Scientist: The target is a DUF1493 family protein from Nevskiaceae: MLKELKDSALSLAFKAFLNEKFKDYGEVLDCEFDTTANRLSLHALLRGESAPVSAAVERYKIKRDVAGAYIVLHELSSSREWLTRLLNALFAGKRYAVPAAVGALL

The starting nanobody, numbered sequentially like the target, is: QVQLVETGGGLVQAGGSLRLSCVASGGDFRTLMMGWFRQAPGKERDFVAGIIISSGNTYYQDSVKGRFTISRDNAKNTVYLQMNSLKPEDTAVYYCKADVYDYERGGRIIEVWGRGTLVTVSS

Co-folded model of the target and the binder:
């Protein structure tokens, strides 16, 4: 019960966050958290593309300190091999502060 | 290994209708998104329609909006493309595509394509 509500709330909040932050590059169409598996998946329509792509953070960790919550991304994947390589080069192993709405639910 | 099989292609007169089916089977997988692409002679393969499995949300190329409808049945491994008001420019090989989470490959997302089904729309 709580997991399903939490995962749905996280998915909505993070989708909204990504769409606000990255609106110039495309639109996140759907976002799905699995807080049991520490996995996040999404579908996006990138600017200039006619078809959506599927992508995921296959494993994440949450770290917390007095300043807030952070997400660390360990492995990313997507439906395109070149995009998988790019996502991992840009984001894997890095720490990101999460929005308060997302952090409160994690 | 996941396989996609399309059926329902054929020859139809302009203004007619066809319904394509695509069944995903084989292996240990979860479907994330399914959709249809088409390739006319001498052209690149173009997106036609897609459905995101988790939300049920659908997406269409502008040229087919209002004429084509993508859907799935309660068995989550089958999608349909209902094609109405067909035009000669809809003539193409229609390919089913699925983005799947492949548990046999350590849970990675992969892209799987069907072999295609020919749709010919005569004037």
């Amino acid at each position: 019960m709580l997991k399903e509500l939490k995962d749905s709330a996280l998915s909505l909040a993070f989708k909204a966050f990504l769409n606000e932050k990255f609106k110039d590059y495309g639109e996140v169409l759907d976002c799905e958290f699995d807080t049991t598996a520490n996995r996040l998946s999404l579908h996006a329509l990138l600017r200039g593309e006619s078809a959506p792509v599927s992508a995921a953070v296959e494993r994440y960790k949450i770290k917390r300190d007095v300043a807030g919550a952070y997400i660390v991304l360990h492995e990313l994947s997507s439906s395109r091999e070149w995009l998988t390589r790019l996502l991992n080069a840009l984001f894997a192993g890095k720490r990101y502060a999460v929005p308060a709405a997302v952090g409160a639910l994690l | 290994q996941v396989q996609l099989v399309e059926t329902g292609g054929g020859l139809v007169q302009a203004g007619g209708s066809l319904r394509l089916s695509c069944v995903a089977s084989g292996g240990d997988f979860r479907t994330l998104m399914m959709g249809w692409f088409r390739q006319a002679p001498g052209k690149e393969r173009d997106f036609v329609a897609g459905i995101i499995i988790s939300s049920g949300n659908t997406y269409y190329q502008d040229s087919v909006k209002g004429r084509f409808t993508i859907s799935r049945d309660n068995a989550k491994n089958t999608v349909y493309l209902q094609m109405n008001s067909l035009k000669p420019e809809d003539t193409a090989v229609y390919y089913c595509k699925a983005d799947v989470y492949d548990y046999e490959r350590g849970g990675r997302i992969i892209e799987v394509w069907g072999r295609g089904t020919l749709v010919t729309v005569s004037s």

Colleague: Every structure and binding effect here is computed rather than measured.

Scientist: The first round makes the replacements S54R and S55T in the binder's CDR2, where both serines hydrogen-bond to target D30. Are they deleterious to binding?

Colleague: No, they are predicted to be advantageous, and both carry forward. R54 forms a salt bridge with target D30, and T55 rests against the same aspartate. Binder M33 and Y59 also gain contact with target V53 and P52, respectively. Pairing an exposed acid with a positive charge probably helps, though the replacements aren't separated.

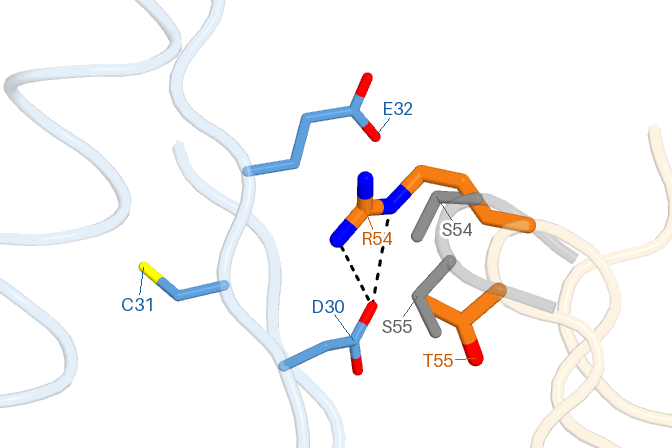
S54R and S55T beside target D30, C31 and E32, with old side chains gray, new ones orange and target residues blue. Here and below, any dashes link polar atoms that lie close in one sampled model; the text counts only contacts that most of the models share.

Scientist: Next come L32K in CDR1 and K97L in CDR3. The leucine grazes target H43 and S54, and the lysine has no steady contact. Does this variant gain or lose affinity?

Colleague: It loses a great deal of predicted affinity against the best design so far, and no reliable complex emerges. Such faint contacts don't explain that; either residue might support the binder's loops.

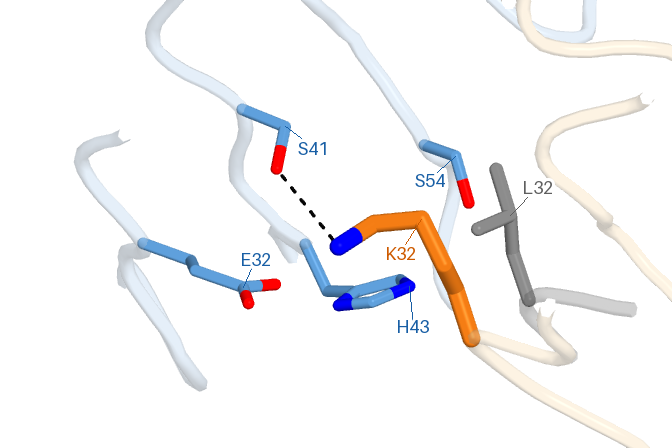
L32K near target E32, S41, H43 and S54.

Scientist: In CDR3, Y101 lies against target R39 and hydrogen-bonds to it, while R108 brushes target E58. True or false: Y101R with R108H strengthens binding.

Colleague: True, predicted binding improves, and both stay. R101 still lies along target R39, despite their like charges, and adds a salt bridge to target E58 and a hydrogen bond to S41. H108 only skims target E58 and E75. The new charge pair plausibly outweighs the repulsion.

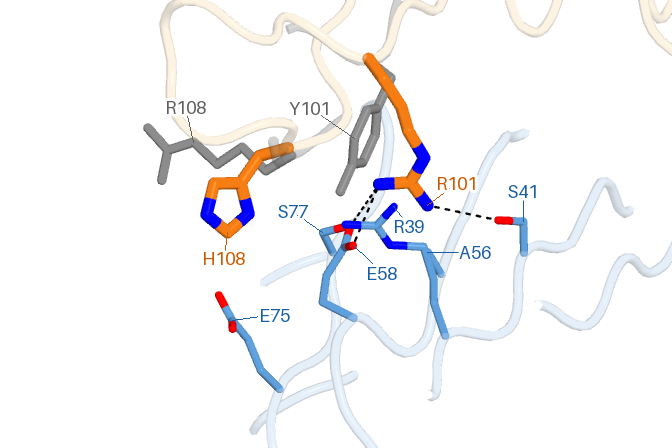
Y101R and R108H with target R39, S41, E58 and E75.

Scientist: Now R30Q in CDR1, with R101F. R30 has a salt bridge to target E32, and R101 has the contacts you just described. My statement is that this would impair recognition. True?

Colleague: True, predicted recognition is severely impaired, with no dependable binding position, so both arginines remain. Neither glutamine nor phenylalanine can form a salt bridge, which is a likely cause, but their shares are unknown.

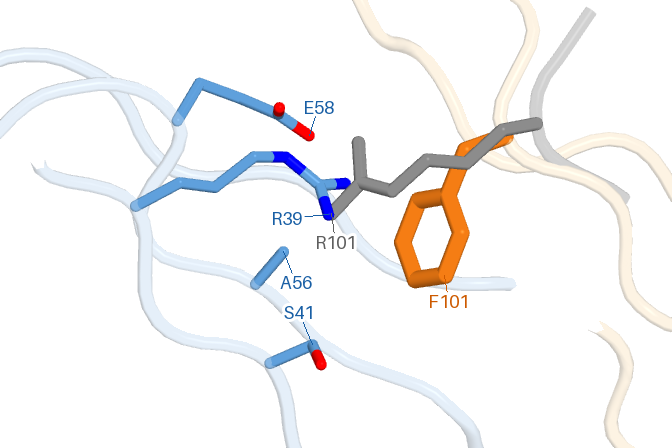
R101F among target R39, S41, A56 and E58.

Scientist: I52 in CDR2 sits against target L29, D30 and H43, and E111 in CDR3 against target S79. Good or bad for binding: I52V with E111M?

Colleague: Bad, by prediction, so neither stays. Of those partners, V52 keeps only D30, while M111 still meets S79. Binder M33 shifts from target V53 to H43, and R101 loses its bond to target S41. Valine, one carbon shorter, may underfill the space isoleucine occupies.

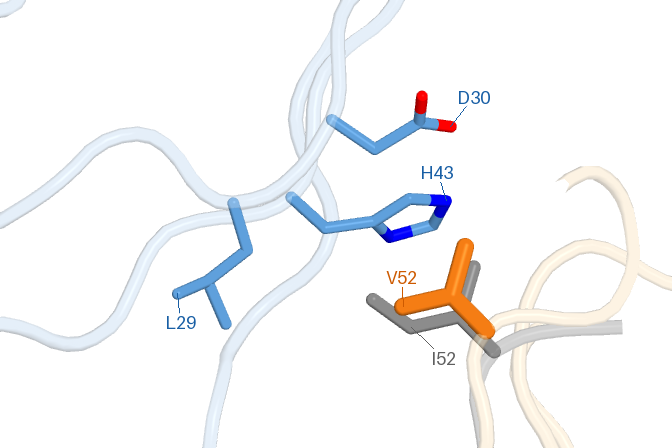
I52V beside target L29, D30 and H43.

Scientist: Take I53A and Y59V in CDR2, with G107K in CDR3. Y59 touches target L29 and P52; the others have no steady partner. Does this variant enhance binding?

Colleague: Yes, it enhances modelled binding and becomes the best design so far. A53 makes no lasting contact, V59 lightly touches target L29, L45, S50 and P52, and K107 grazes target R39 and E58. Binder N57 gains a hydrogen bond to the backbone of target L29. Perhaps smaller side chains let CDR2 settle closer, but no single replacement can take the credit.

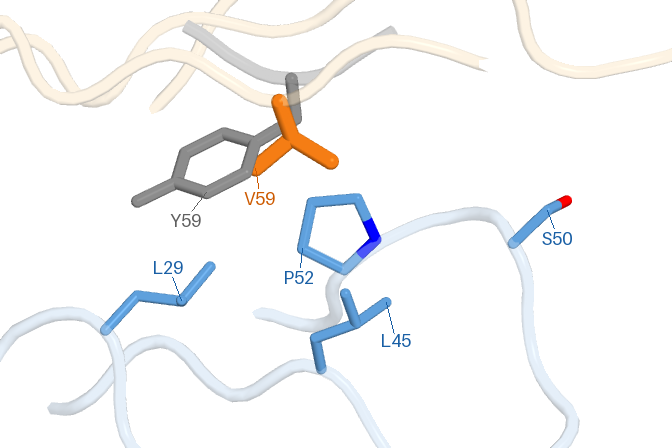
Y59V with target L29, L45, S50 and P52.

Scientist: Binder R54 now forms a salt bridge with target D30, hydrogen-bonds to the C31 backbone and leans on E32. Binder H108 rests on target E58 and hydrogen-bonds to E75. Is R54K with H108R deleterious?

Colleague: Yes, it is predicted to be deleterious and is set aside. K54 pairs with target E32 but gives up D30 and C31. R108 keeps target E58, loses E75 and brings positive charge near R39. Binder I109 also leaves target A56. Lysine's single amino group probably cannot reproduce the bonding of arginine's broad guanidinium.

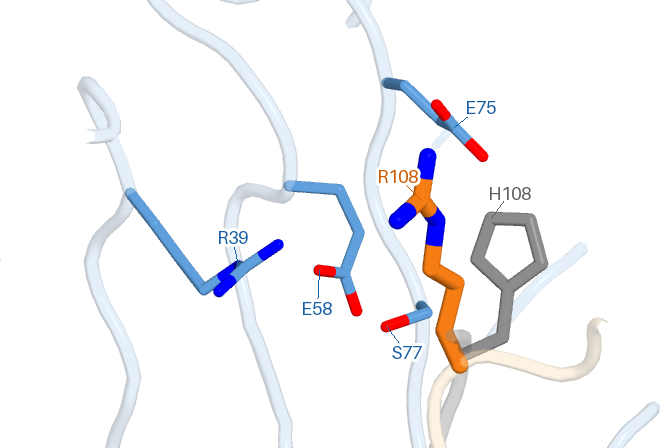
H108R among target R39, E58, E75 and S77.

Scientist: This round combines I52V and R54K, at the CDR2 contacts we've covered, with D99S in CDR3. D99 nestles against target S54 and S79, hydrogen-bonding to the former. Tell me whether affinity is gained or lost.

Colleague: Computed affinity falls sharply, and the binder finds no convincing placement. Serine lacks aspartate's charge and reach, which may matter, but both other replacements already appear in weaker variants, so D99S can't be singled out.

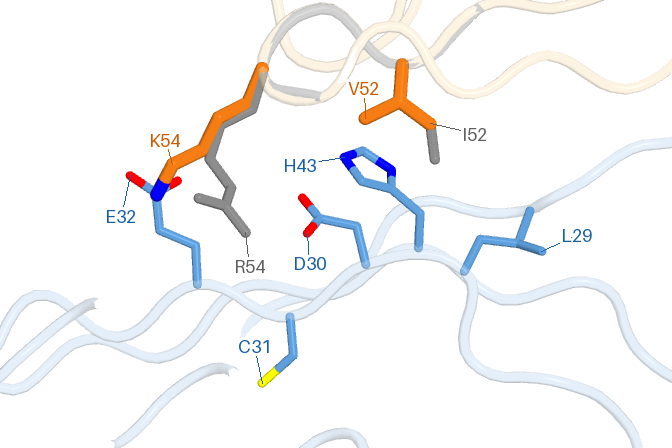
I52V and R54K, overlaid on the earlier design's pose, near target L29, D30, C31, E32 and H43.

Scientist: R105 and G106 in CDR3 have no steady contact with the target. True or false: R105S with G106P strengthens binding.

Colleague: True, binding is expected to improve, making this the best design so far. S105 has no regular partner, and P106 merely brushes target E75. Binder R101 even loses its bond to target S41, and I109 its contact with A56. The contacts don't explain the gain; proline might stiffen the loop in a useful shape.

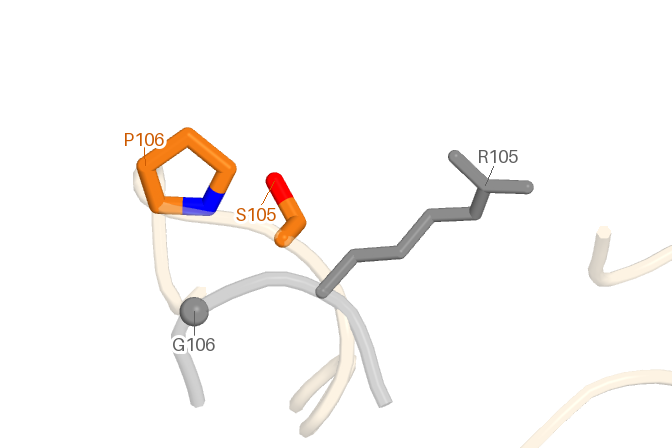
G106P and R105S, with no target residue close enough to draw.

Scientist: Binder V59 now rests on target P52, and E111 forms a salt bridge with target R80. Suppose I say V59I with E111D would impair recognition. True?

Colleague: Not true; predicted recognition stays about steady, and the best design so far stands. I59 contacts target L29 instead, while the shorter D111 loses the salt bridge and just grazes target S79. Either both changes matter little or they offset each other.

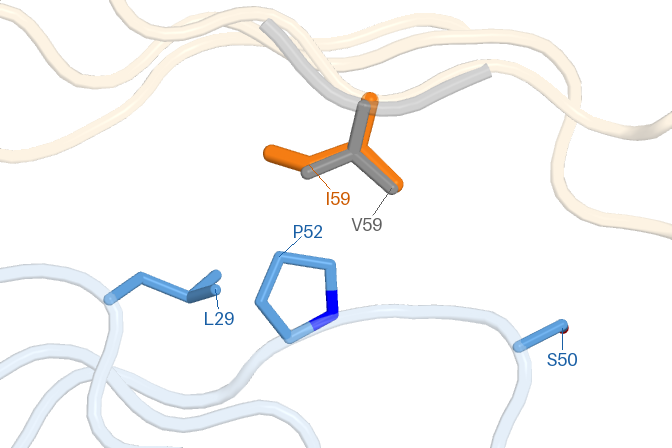
V59I beside target L29, S50 and P52.

Scientist: In CDR1, R30 pairs with target E32, and L32 lightly meets target H43 and S54. Good or bad for binding: R30P with L32V?

Colleague: Very bad in the predictions, which yield no trustworthy complex. Proline removes the charge and restricts the backbone, while valine branches closer to the backbone than leucine does. Either could unsettle the loop.

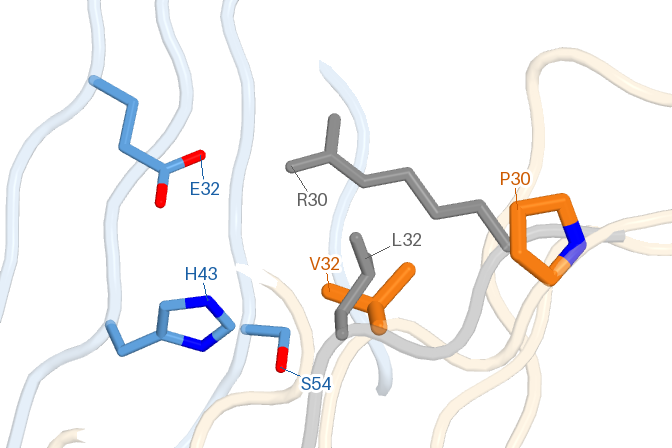
L32V and R30P near target E32, H43 and S54.

Scientist: Next are R30N, I52Q and I109L. R30 bridges to target E32, I52 lies against target L29, D30 and H43, and I109 in CDR3 covers target A55, S78 and S79. Does this variant enhance binding?

Colleague: No, it greatly reduces predicted binding, leaving the arrangement uncertain. It removes a charge, puts a polar amide beside target L29 and reshapes a hydrophobic contact, and any of these could be responsible.

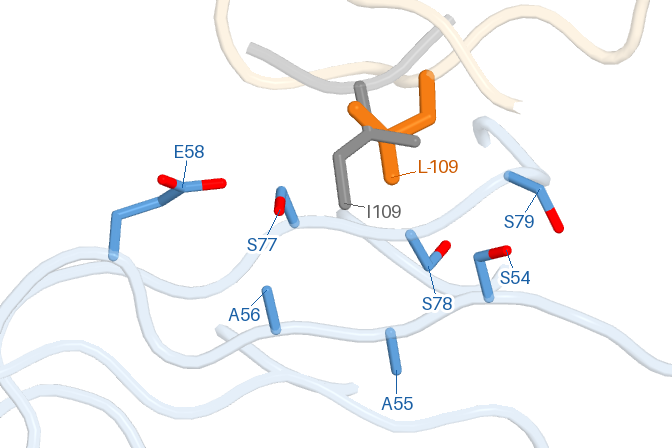
I109L with target A55, S78, S79 and their neighbors.

Scientist: Binder T55 touches target D30, and D99 now hydrogen-bonds to both target S54 and S79. Is T55G with D99T deleterious?

Colleague: Yes, strongly so in the modelling, with no credible docked structure. Glycine removes a contacting side chain, and threonine probably can't match a carboxylate in accepting bonds from those serines. That fits the D99S round, though neither isolates position 99.

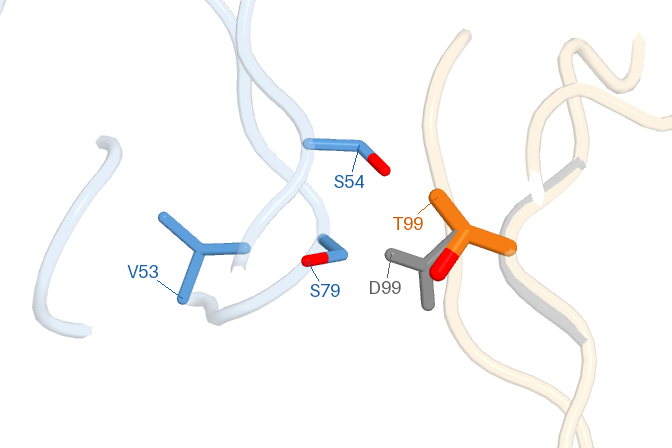
D99T, overlaid on the earlier design's pose, near target V53, S54 and S79.

Scientist: Consider R30K, L32I and R54P. R30 pairs with target E32, L32 skims target H43 and S54, and R54 engages target D30, C31 and E32. Does the variant gain or lose affinity?

Colleague: It loses heavily in predicted affinity. K30 holds no steady contact despite its charge, and P54 only touches target E32. I32 gains a backbone hydrogen bond to target H43 and contact with S54. Binder M33 trades target V53 for H43, and R101 slips off target R39. The lost salt bridges likely outweigh the gains.

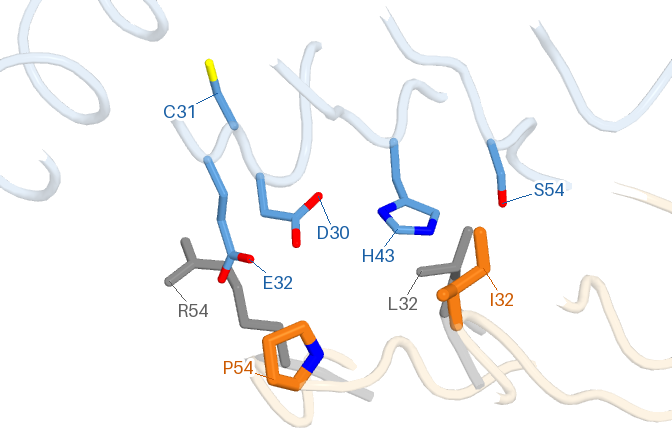
R54P and L32I with target D30, C31, E32, H43 and S54.

Scientist: Now R54D, facing target D30 and E32, comes with I109V, where isoleucine covers target A55, S78 and S79. True or false: this strengthens binding.

Colleague: False; computed binding gets far weaker, and no well-defined complex forms. An aspartate would probably be repelled by those acids, and valine offers less surface for packing.

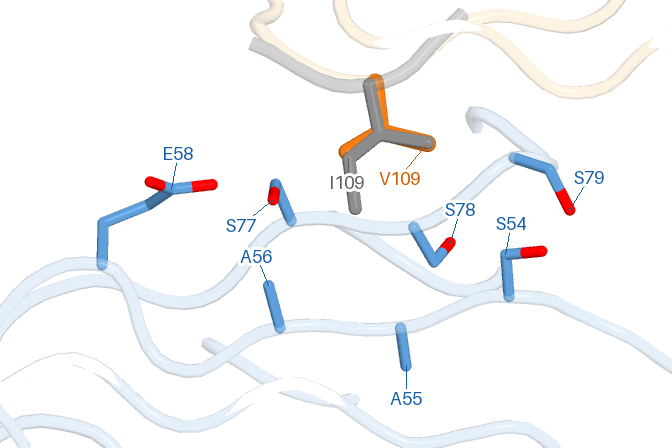
I109V near target A55, S78, S79 and surrounding residues.

Scientist: What about R54F with P106V? The arginine holds target D30, C31 and E32, and the proline hardly reaches target E75. I say recognition would be impaired. True?

Colleague: True, predicted recognition suffers greatly. F54 lies against the same residues without the salt bridge or hydrogen bond, and V106 has no stable contact. Binder M33 moves from target V53 to H43, and I109 picks up target S54. Bulk alone seems insufficient at 54, though losing the proline may contribute.

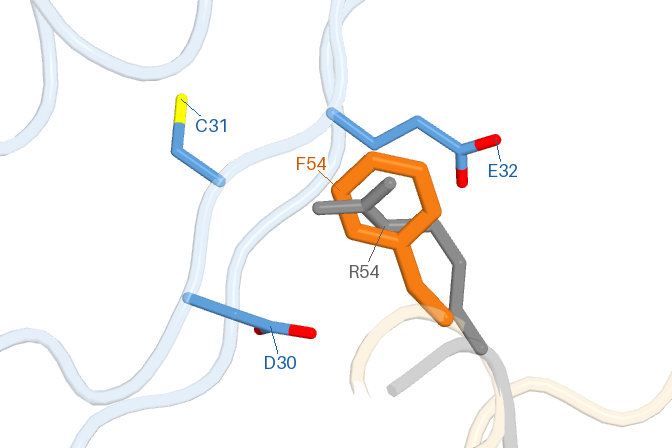
R54F beside target D30, C31 and E32.

Scientist: Binder R54 has its salt bridge to target D30, and E111 its own to target R80. Good or bad for binding: R54K with E111R?

Colleague: Bad, by a large predicted margin. K54 again pairs with target E32 instead, R111 puts like charge beside target R80, and binder R101 loses contact with target R39. The drop exceeds that of R54K with H108R, which suggests the charge reversal adds harm.

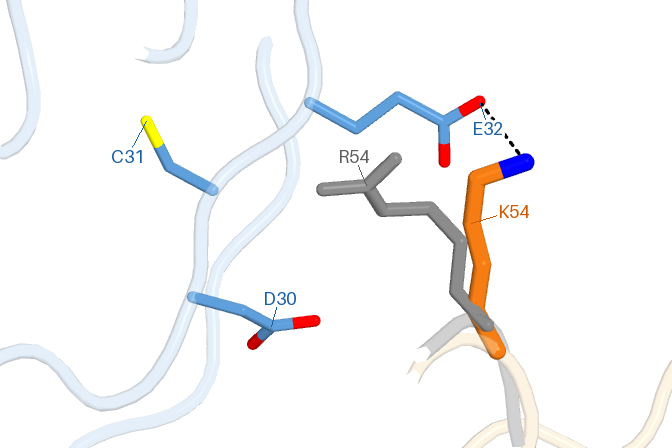
R54K with target D30, C31 and E32.

Scientist: Which design is best overall?

Colleague: The one carrying I53A, S54R, S55T, Y59V, Y101R, R105S, G106P, G107K and R108H. It is predicted to bind far better than the start, with a confidently modelled interface. Its sequence is: QVQLVETGGGLVQAGGSLRLSCVASGGDFRTLMMGWFRQAPGKERDFVAGIIARTGNTVYQDSVKGRFTISRDNAKNTVYLQMNSLKPEDTAVYYCKADVRDYESPKHIIEVWGRGTLVTVSS

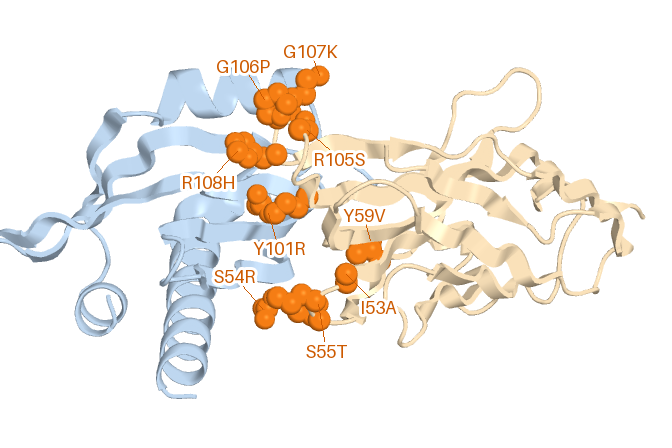
The whole final complex, with the target pale blue, the binder pale orange and side chains that differ from the start as orange spheres.

Scientist: So what does this target want from a binder?

Colleague: The predictions favor matched charges across the target's strands, although replacements always come in groups, so each preference is an inference. Binder arginines at 54, 30 and 101 suit target D30, E32 and E58, respectively. Aspartate at 99 suits target S54 and S79, and histidine at 108 bonds to target E75. Glutamate at 111 pairs with target R80, though aspartate appears tolerable.

For packing, they favor isoleucine at binder 52, against target L29, D30 and H43, and at 109, against target A55, S78 and S79. Binder M33, V59 and framework F37 and F47 cover the target's stretch from S50 to V53. Threonine at 55 and proline at 106 belong to improved variants, and leucine at 32 seems worth keeping despite its light contacts.

The predictions argue against replacing the arginines at 30 and 54, even with lysine, shrinking those isoleucines, neutralizing 99, or placing positive charge opposite target R80.